The starting design was a 67-residue minibinder modelled against an RNA polymerase sigma-70 factor of the ECF subfamily, from an unclassified Psychrobacillus. All structures and binding outcomes described here came from computational prediction, not from measurement.

Target sequence: MGCNILSVEVDQDRWLDALMGLYGEPLTNIAYTYTMDWGKSQEIVQDVFIICYRDFHKRQTILNYKAWIYKITINRAKDYYKTSWVKRVLLIESLIEREPSPTLMENNLIASEKDAKLTESVLNLKEKYRIVILLYYYEELAVGEIASILSCNENTVKTRLKRGREQLKKMLGEEESHG

Starting binder sequence: MKIRLSEEEIFEYLKKNSGYSDEVIEEFLKTNPKYINKELDEDQMISLLLKLMFQSLEFNRKYGDKQ

The predicted pose of the binder on its target:
Amino acid sequence: MGCNILSVEVDQDRWLDALMGLYGEPLTNIAYTYTMDWGKSQEIVQDVFIICYRDFHKRQTILNYKAWIYKITINRAKDYYKTSWVKRVLLIESLIEREPSPTLMENNLIASEKDAKLTESVLNLKEKYRIVILLYYYEELAVGEIASILSCNENTVKTRLKRGREQLKKMLGEEESHG
Amino acid sequence: MKIRLSEEEIFEYLKKNSGYSDEVIEEFLKTNPKYINKELDEDQMISLLLKLMFQSLEFNRKYGDKQ
């Protein structure tokens, strides 16, 4: 009978601390790709950890805890993205505010424009491609794990990875490629 | 297809494909030396870019907030 550190007799607070140390930053980063707001992303992830804490006594009934916690986080981030009029207004205001004050623009434009290229390209990927790219390349999950997290089949994941890679390369590699 | 890249070649790849400052890329390479002088395939190069992206975003969150 095997033991892992998450299933051994640990007090609930220490267990949560370990979970937050392991998943806090990756989950926040994934949530950020939906919200574009660090505060909201941290709120989503905090809500997920509250669920984990309240359901502490059921933790051993979950066969793949990593897949489960990512699934919950992604679903909550999607719900934020889909609750639409507030997000649409904030996104439009954020884009409009991209015409910032002249002072801020002088220094940040040069560095921001360079720093924003990769970030902007990834965030502008279609959501269904972006999430498989992130789970596969950033989180290094297997295709089967991704399919479970996203509730789709492995062929769908593979197709989305292929199309996501092509789209990302096009955005990063300039606009000279033609099909 | 795998390509063996020196630190300078990886730096130039990341610079070309990310647009981040030299300082950010240099810090990333210091914290991820396992990629230097190794054979890397296309998947590993994409992973490298995404790890750089999140490291840069985390840097901006921590030092842009100044809390």

The binder laid its third helix across a largely helical surface of the target. In the middle, binder L49, L50, M53 and F54 met a mostly hydrophobic patch that included target L118, V122, I133, L134, Y137 and Y138. Toward one end, binder D43 and S47 hydrogen-bonded to target Y137, and binder E42 formed a salt bridge with target K169. Toward the other, binder L57, E58 and R61 reached target Y32, N29 and W38. Binder S18 in the first helix and G19 in the following loop added backbone hydrogen bonds to target L118 and D115. Each variant was made from, and compared with, the current lead, which at first was this design.

The mutation E58->S was predicted to be tolerated, with no real gain or loss, and was not kept. The glutamate in the third helix had hydrogen-bonded to target N29 while lying near the like charge of target E25. Serine only grazed these residues and target W38, so relief of repulsion may have offset the lost bond.

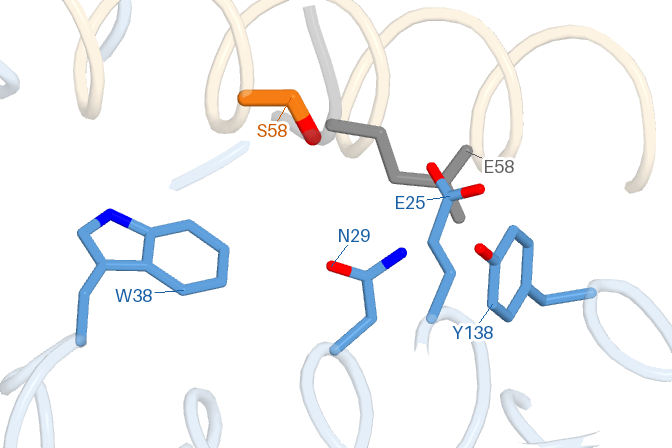
E58->S near target E25, N29 and W38, with the old side chain in gray, the new one in orange and target residues in blue. In every panel, a dashed line is a polar contact in that particular model; the text counts only contacts that most of the models share.

S47->K, earlier in the same helix, made little difference to the prediction and was set aside. Serine had hydrogen-bonded to the backbone of target Y137, whereas the longer lysine formed a salt bridge with target E140. One polar interaction apparently substituted for another.

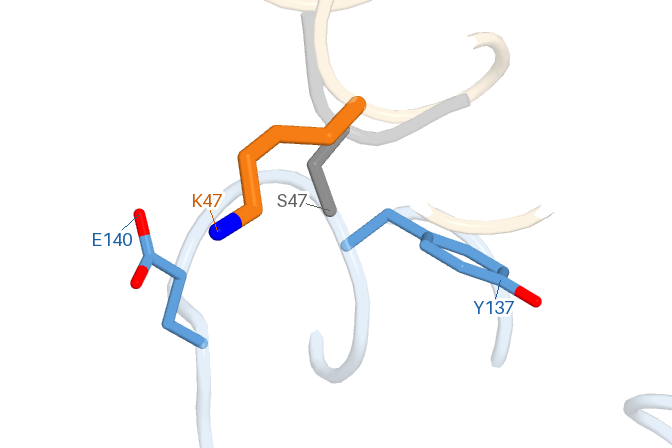
S47->K beside target Y137 and E140.

L49->Q was predicted to be damaging, so leucine stayed. Both side chains rested against target L118, but binder S18 lost its packing against that residue in the variant. A polar amide was probably a poorer neighbour for the target leucine, and a new salt bridge between binder K34 and target E140 did not make up the difference.

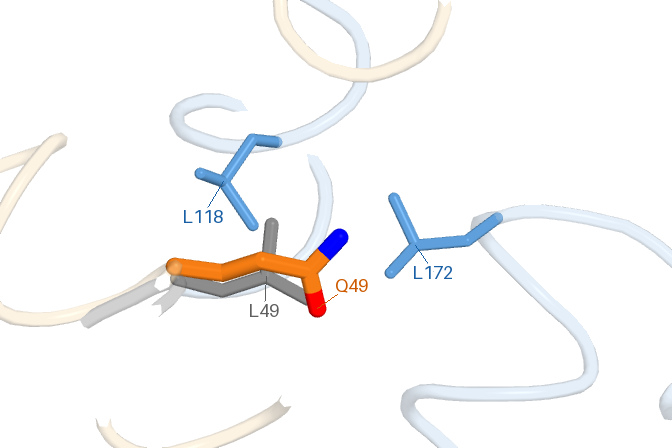
L49->Q with target L118 and L172.

For R61->Y, the predicted effect was neutral, and the current lead stood. Arginine had lain against target W38, and tyrosine preserved that contact while adding a hydrogen bond to target Q42. The extra bond brought no evident benefit, perhaps because polar groups at the edge of an interface can bond just as well to water.

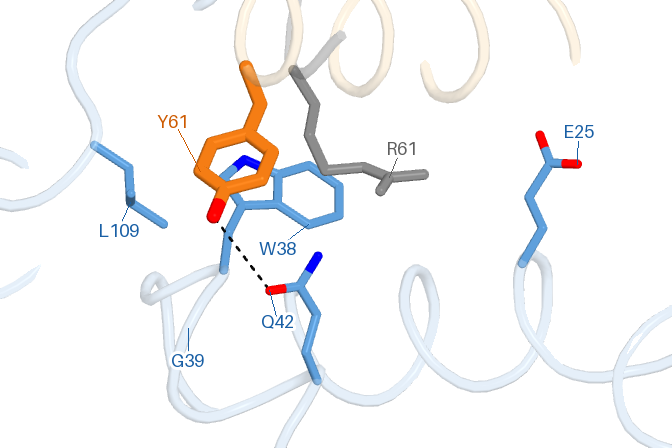
R61->Y among target E25, W38 and Q42.

S47->D was predicted to be severely damaging and was discarded. Aspartate still hydrogen-bonded to target Y137, though no longer to its backbone, and binder D43 lost both its bond and its packing with that tyrosine. Since lysine had given up the backbone bond without penalty, charge was the likelier cause. A carboxylate near binder D43 and target E140 may have unsettled this part of the interface.

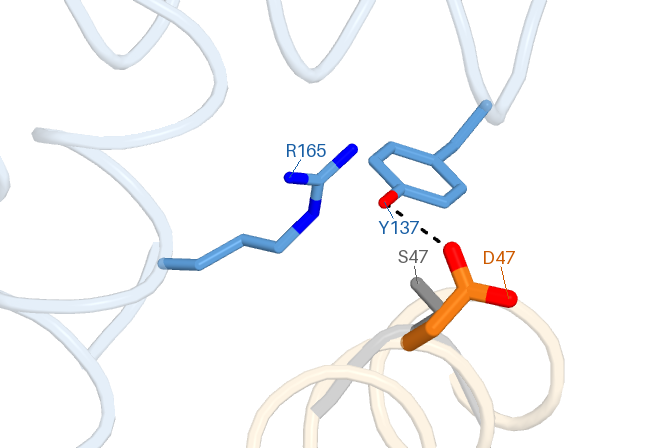
S47->D near target Y137 and R165, with the old binder superimposed on the new pose.

D65->G came out as tolerated in the prediction, with no advantage to carry forward. This position lay at the far end of the third helix, where neither aspartate nor glycine made a lasting contact with the target. Glycine tends to weaken helices, but that probably mattered little so near the end of the chain.

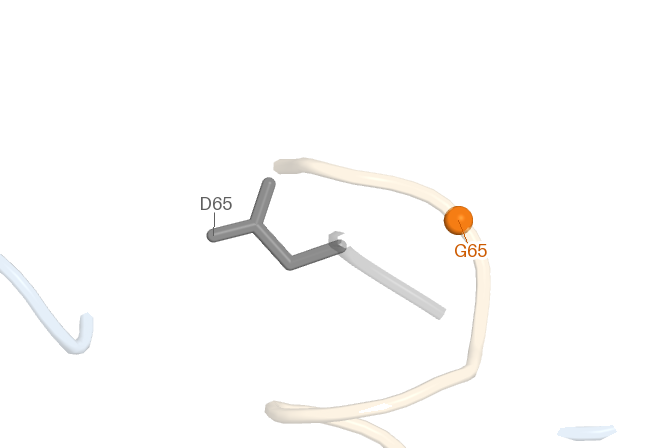
D65->G with the old binder superimposed on the new pose and no target residue close enough to draw.

N17->I, in the first helix, was predicted to be advantageous, and this variant became the current lead. Asparagine had only brushed target L118 and L172, whereas isoleucine settled against L172. The gain plausibly came from giving that target leucine a nonpolar partner, which extended the hydrophobic interface beside the binder's main helix.

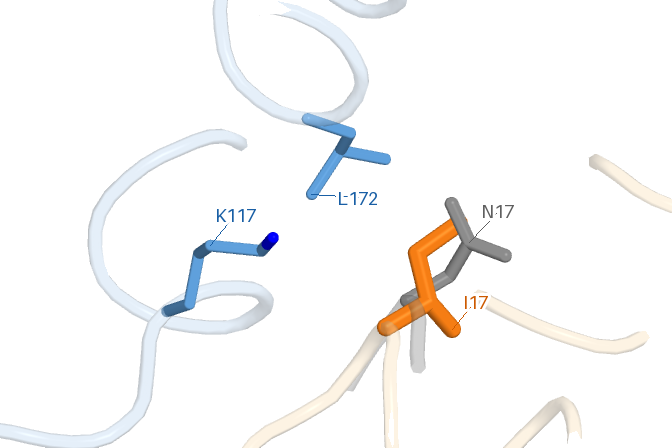
N17->I beside target K117 and L172.

N60->G left predicted binding about level with the new lead and was not adopted. The asparagine, in the third helix, had made only glancing contact with target S112 and E113, and glycine made no stable contact at all. The side chain therefore seemed to contribute little.

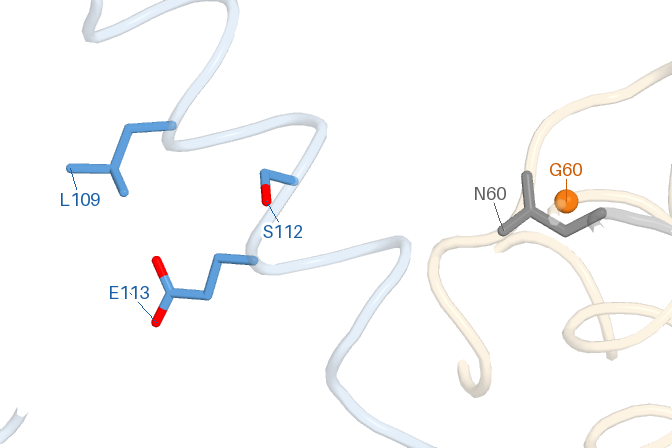
N60->G near target L109, S112 and E113.

The prediction for M53->A was strongly damaging, and the variant was dropped. Methionine had sat at the centre of the interface against target L118, T119 and V122. Alanine still reached L118 and V122, but the pose shifted, and binder L50 lost target V122, L134 and Y138 while picking up L168. A large side chain at position 53 seemed necessary both to fill the space and to keep its neighbours seated.

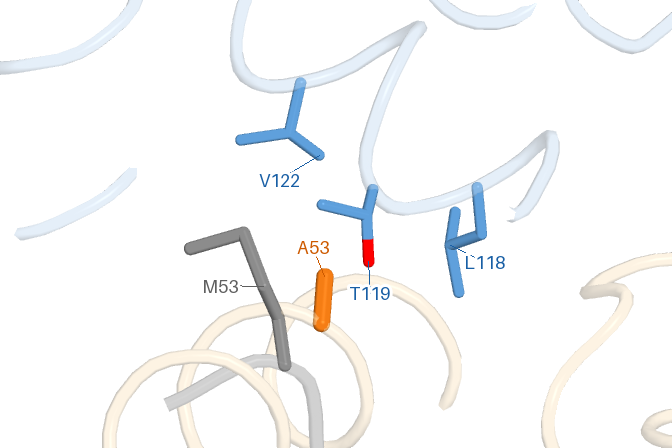
M53->A facing target L118, T119 and V122.

M53->F was predicted to be advantageous and joined I17 in the current lead. Phenylalanine retained the methionine's contacts with target L118, T119 and V122, and also reached target T33 and L123. Elsewhere, binder Y13 gained a hydrogen bond to target E174, binder I17 met the same glutamate, and binder L52 met target L118, although binder L50 lost target V122. The broad, rigid ring probably filled the central hollow more completely than a flexible methionine could.

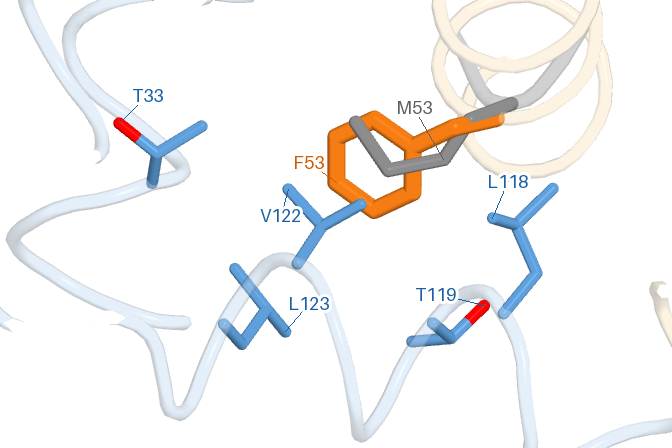
M53->F among target T33, L118, T119, V122 and L123.

E58->Q was tolerated, with essentially unchanged predicted binding, and glutamate was retained. Glutamine kept the hydrogen bond to target N29 and removed the like-charge pairing with target E25. Binder R61 gained a hydrogen bond to target Q42, while binder Y13 lost its bond to target E174. Taken with the serine variant, this suggested that the repulsion at position 58 cost little.

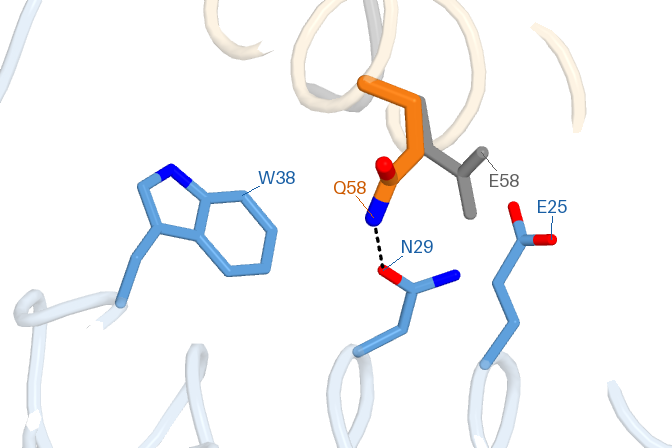
E58->Q near target E25, N29 and W38.

F54->H was predicted to be highly damaging and was rejected. Phenylalanine in the third helix had spanned target N29, T33, L134 and Y138, but histidine held only N29 and Y138. Binder Y13 and I17 also lost target E174, and binder S47 lost its bond to the backbone of target Y137. New contacts, including a salt bridge from binder D43 to target R165, did not compensate. The smaller, polar ring was probably ill suited to this largely hydrophobic site.

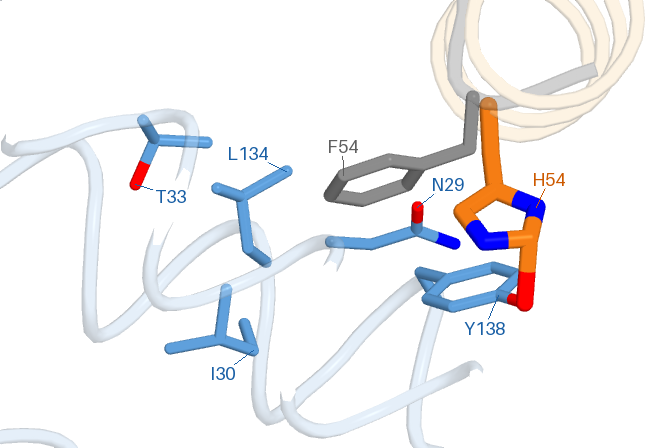
F54->H surrounded by target N29, T33, L134 and Y138.

With I17->D, the predicted damage was large, so isoleucine remained. It had rested against target L172 and E174, whereas aspartate merely skimmed target K117, L118 and L172. Hydrogen bonds from binder Y13 to target E174 and from binder Y20 to the backbone of target T119 also disappeared. The likely explanation was a lost hydrophobic contact, made worse by placing a negative charge near the target glutamate.

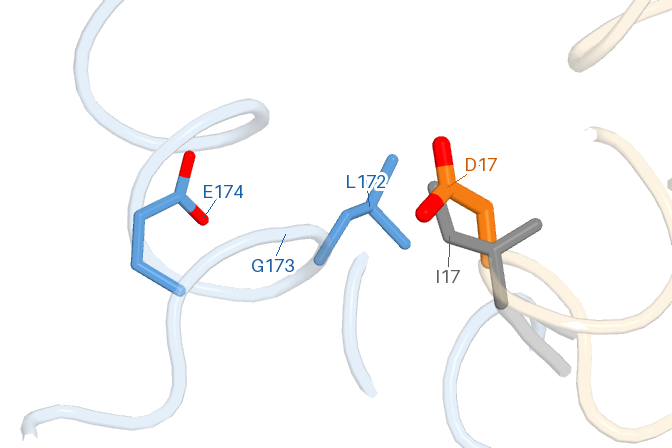
I17->D alongside target L172, G173 and E174.

F54->I was predicted to be tolerated, though it did not displace the current lead. Isoleucine lost target T33 but kept target N29, L134 and Y138, and binder F53 now also reached L134. The contrast with histidine suggested that hydrophobic character mattered more at position 54 than an aromatic ring.

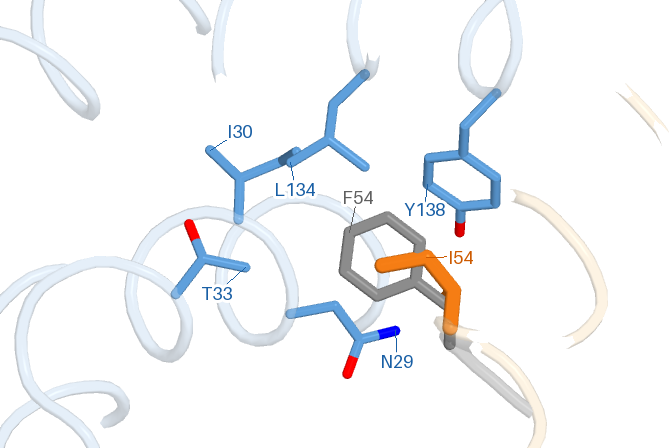
F54->I surrounded by target N29, T33, L134 and Y138.

L50->F had a damaging predicted effect and was not kept. Leucine, in the middle of the third helix, had fitted among target I133, L134, Y137 and Y138. Phenylalanine held I133 and Y137 but exchanged the other two for target V122, L125 and L168, while binder D43 gained a salt bridge to target R165. The ring may have been too bulky for the leucine's niche, so reaching new neighbours did not mean a better fit.

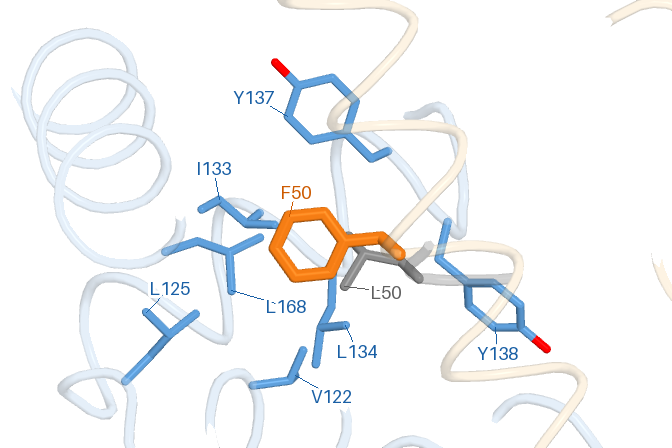
L50->F among target V122, L125, I133, L134, Y137, Y138 and L168.

F53->Q was predicted to be severely damaging, and phenylalanine stayed. The ring had contacted target T33, L118, T119, V122 and L123, but the glutamine variant could not be placed reliably on the target, so its contacts could not be interpreted. On chemical grounds, burying an amide among these mostly nonpolar groups would probably be costly. Alongside the alanine result, this pointed to a need for both bulk and hydrophobicity.

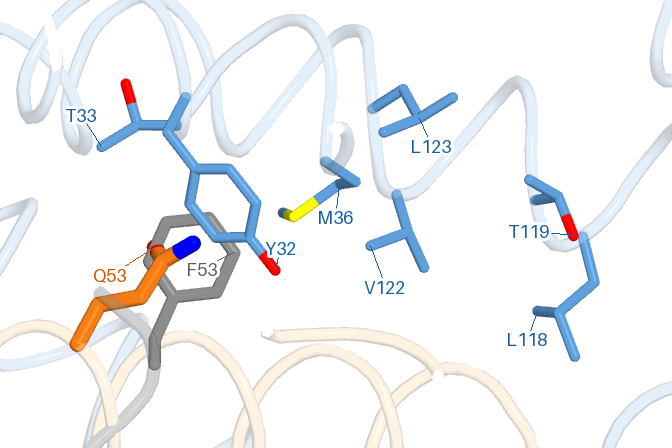
F53->Q with target T33, L118, T119, V122 and L123.

L49->Y was neutral in the prediction and was not carried forward. Tyrosine maintained the leucine's contact with target L118, extended to target L172 and E174, and hydrogen-bonded to E174. The contacts did not explain why these additions brought no gain. Unlike glutamine, however, tyrosine offered a broad nonpolar face, which may be why it was tolerated.

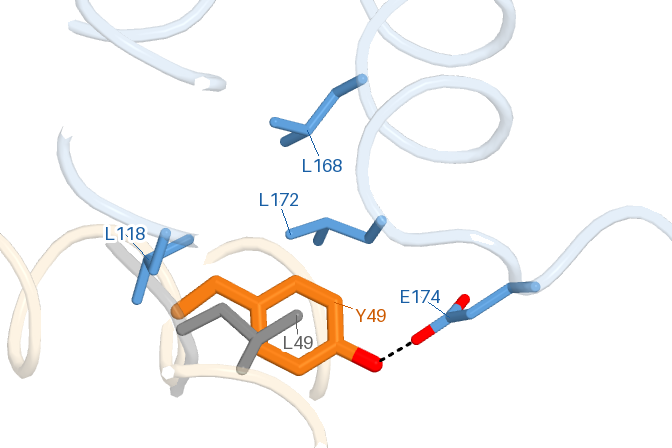
L49->Y near target L118, L172 and E174.

L57->I was predicted to be tolerated and left the current lead in place. Both isomers lay against target Y32 and W38 from the third helix. This aromatic surface apparently accepted either branching pattern in a nonpolar side chain of that size.

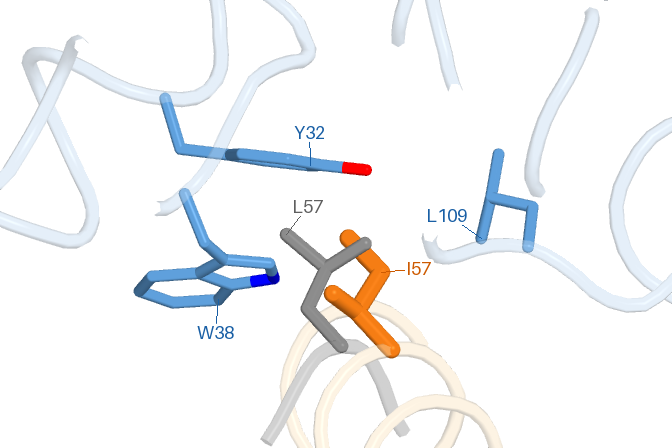
L57->I beside target Y32 and W38.

The best design overall carried N17->I + M53->F. It was predicted to bind far better than the starting design, and its interface was modelled with confidence.

Final binder sequence: MKIRLSEEEIFEYLKKISGYSDEVIEEFLKTNPKYINKELDEDQMISLLLKLFFQSLEFNRKYGDKQ

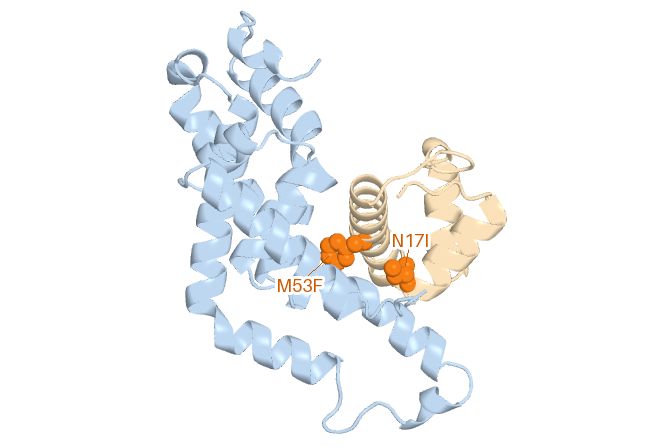
The whole final complex, with the target in pale blue, the binder in pale orange and the side chains changed by N17->I + M53->F as orange spheres.

For this target, the predictions favored a closely fitted hydrophobic face on the binder's third helix. Binder position 53 needed a large nonpolar side chain, with phenylalanine the best tried against target T33, L118, T119, V122 and L123. Binder position 50 preferred leucine against target I133, L134, Y137 and Y138, while position 54 accepted phenylalanine or isoleucine, and position 49 leucine or tyrosine. On the first helix, isoleucine at position 17 supplied a favorable contact with target L172. Around this core, the best design retained its hydrogen bonds to target D115, L118 and Y137, and binder positions 57, 58, 60, 61 and 65 accepted the substitutions tried without improving. The binder features that the predictions argued against were alanine at 53, the extra bulk of phenylalanine at 50, aspartate at 17 or 47, and polar replacements in the hydrophobic face, such as glutamine at 49 or 53 and histidine at 54.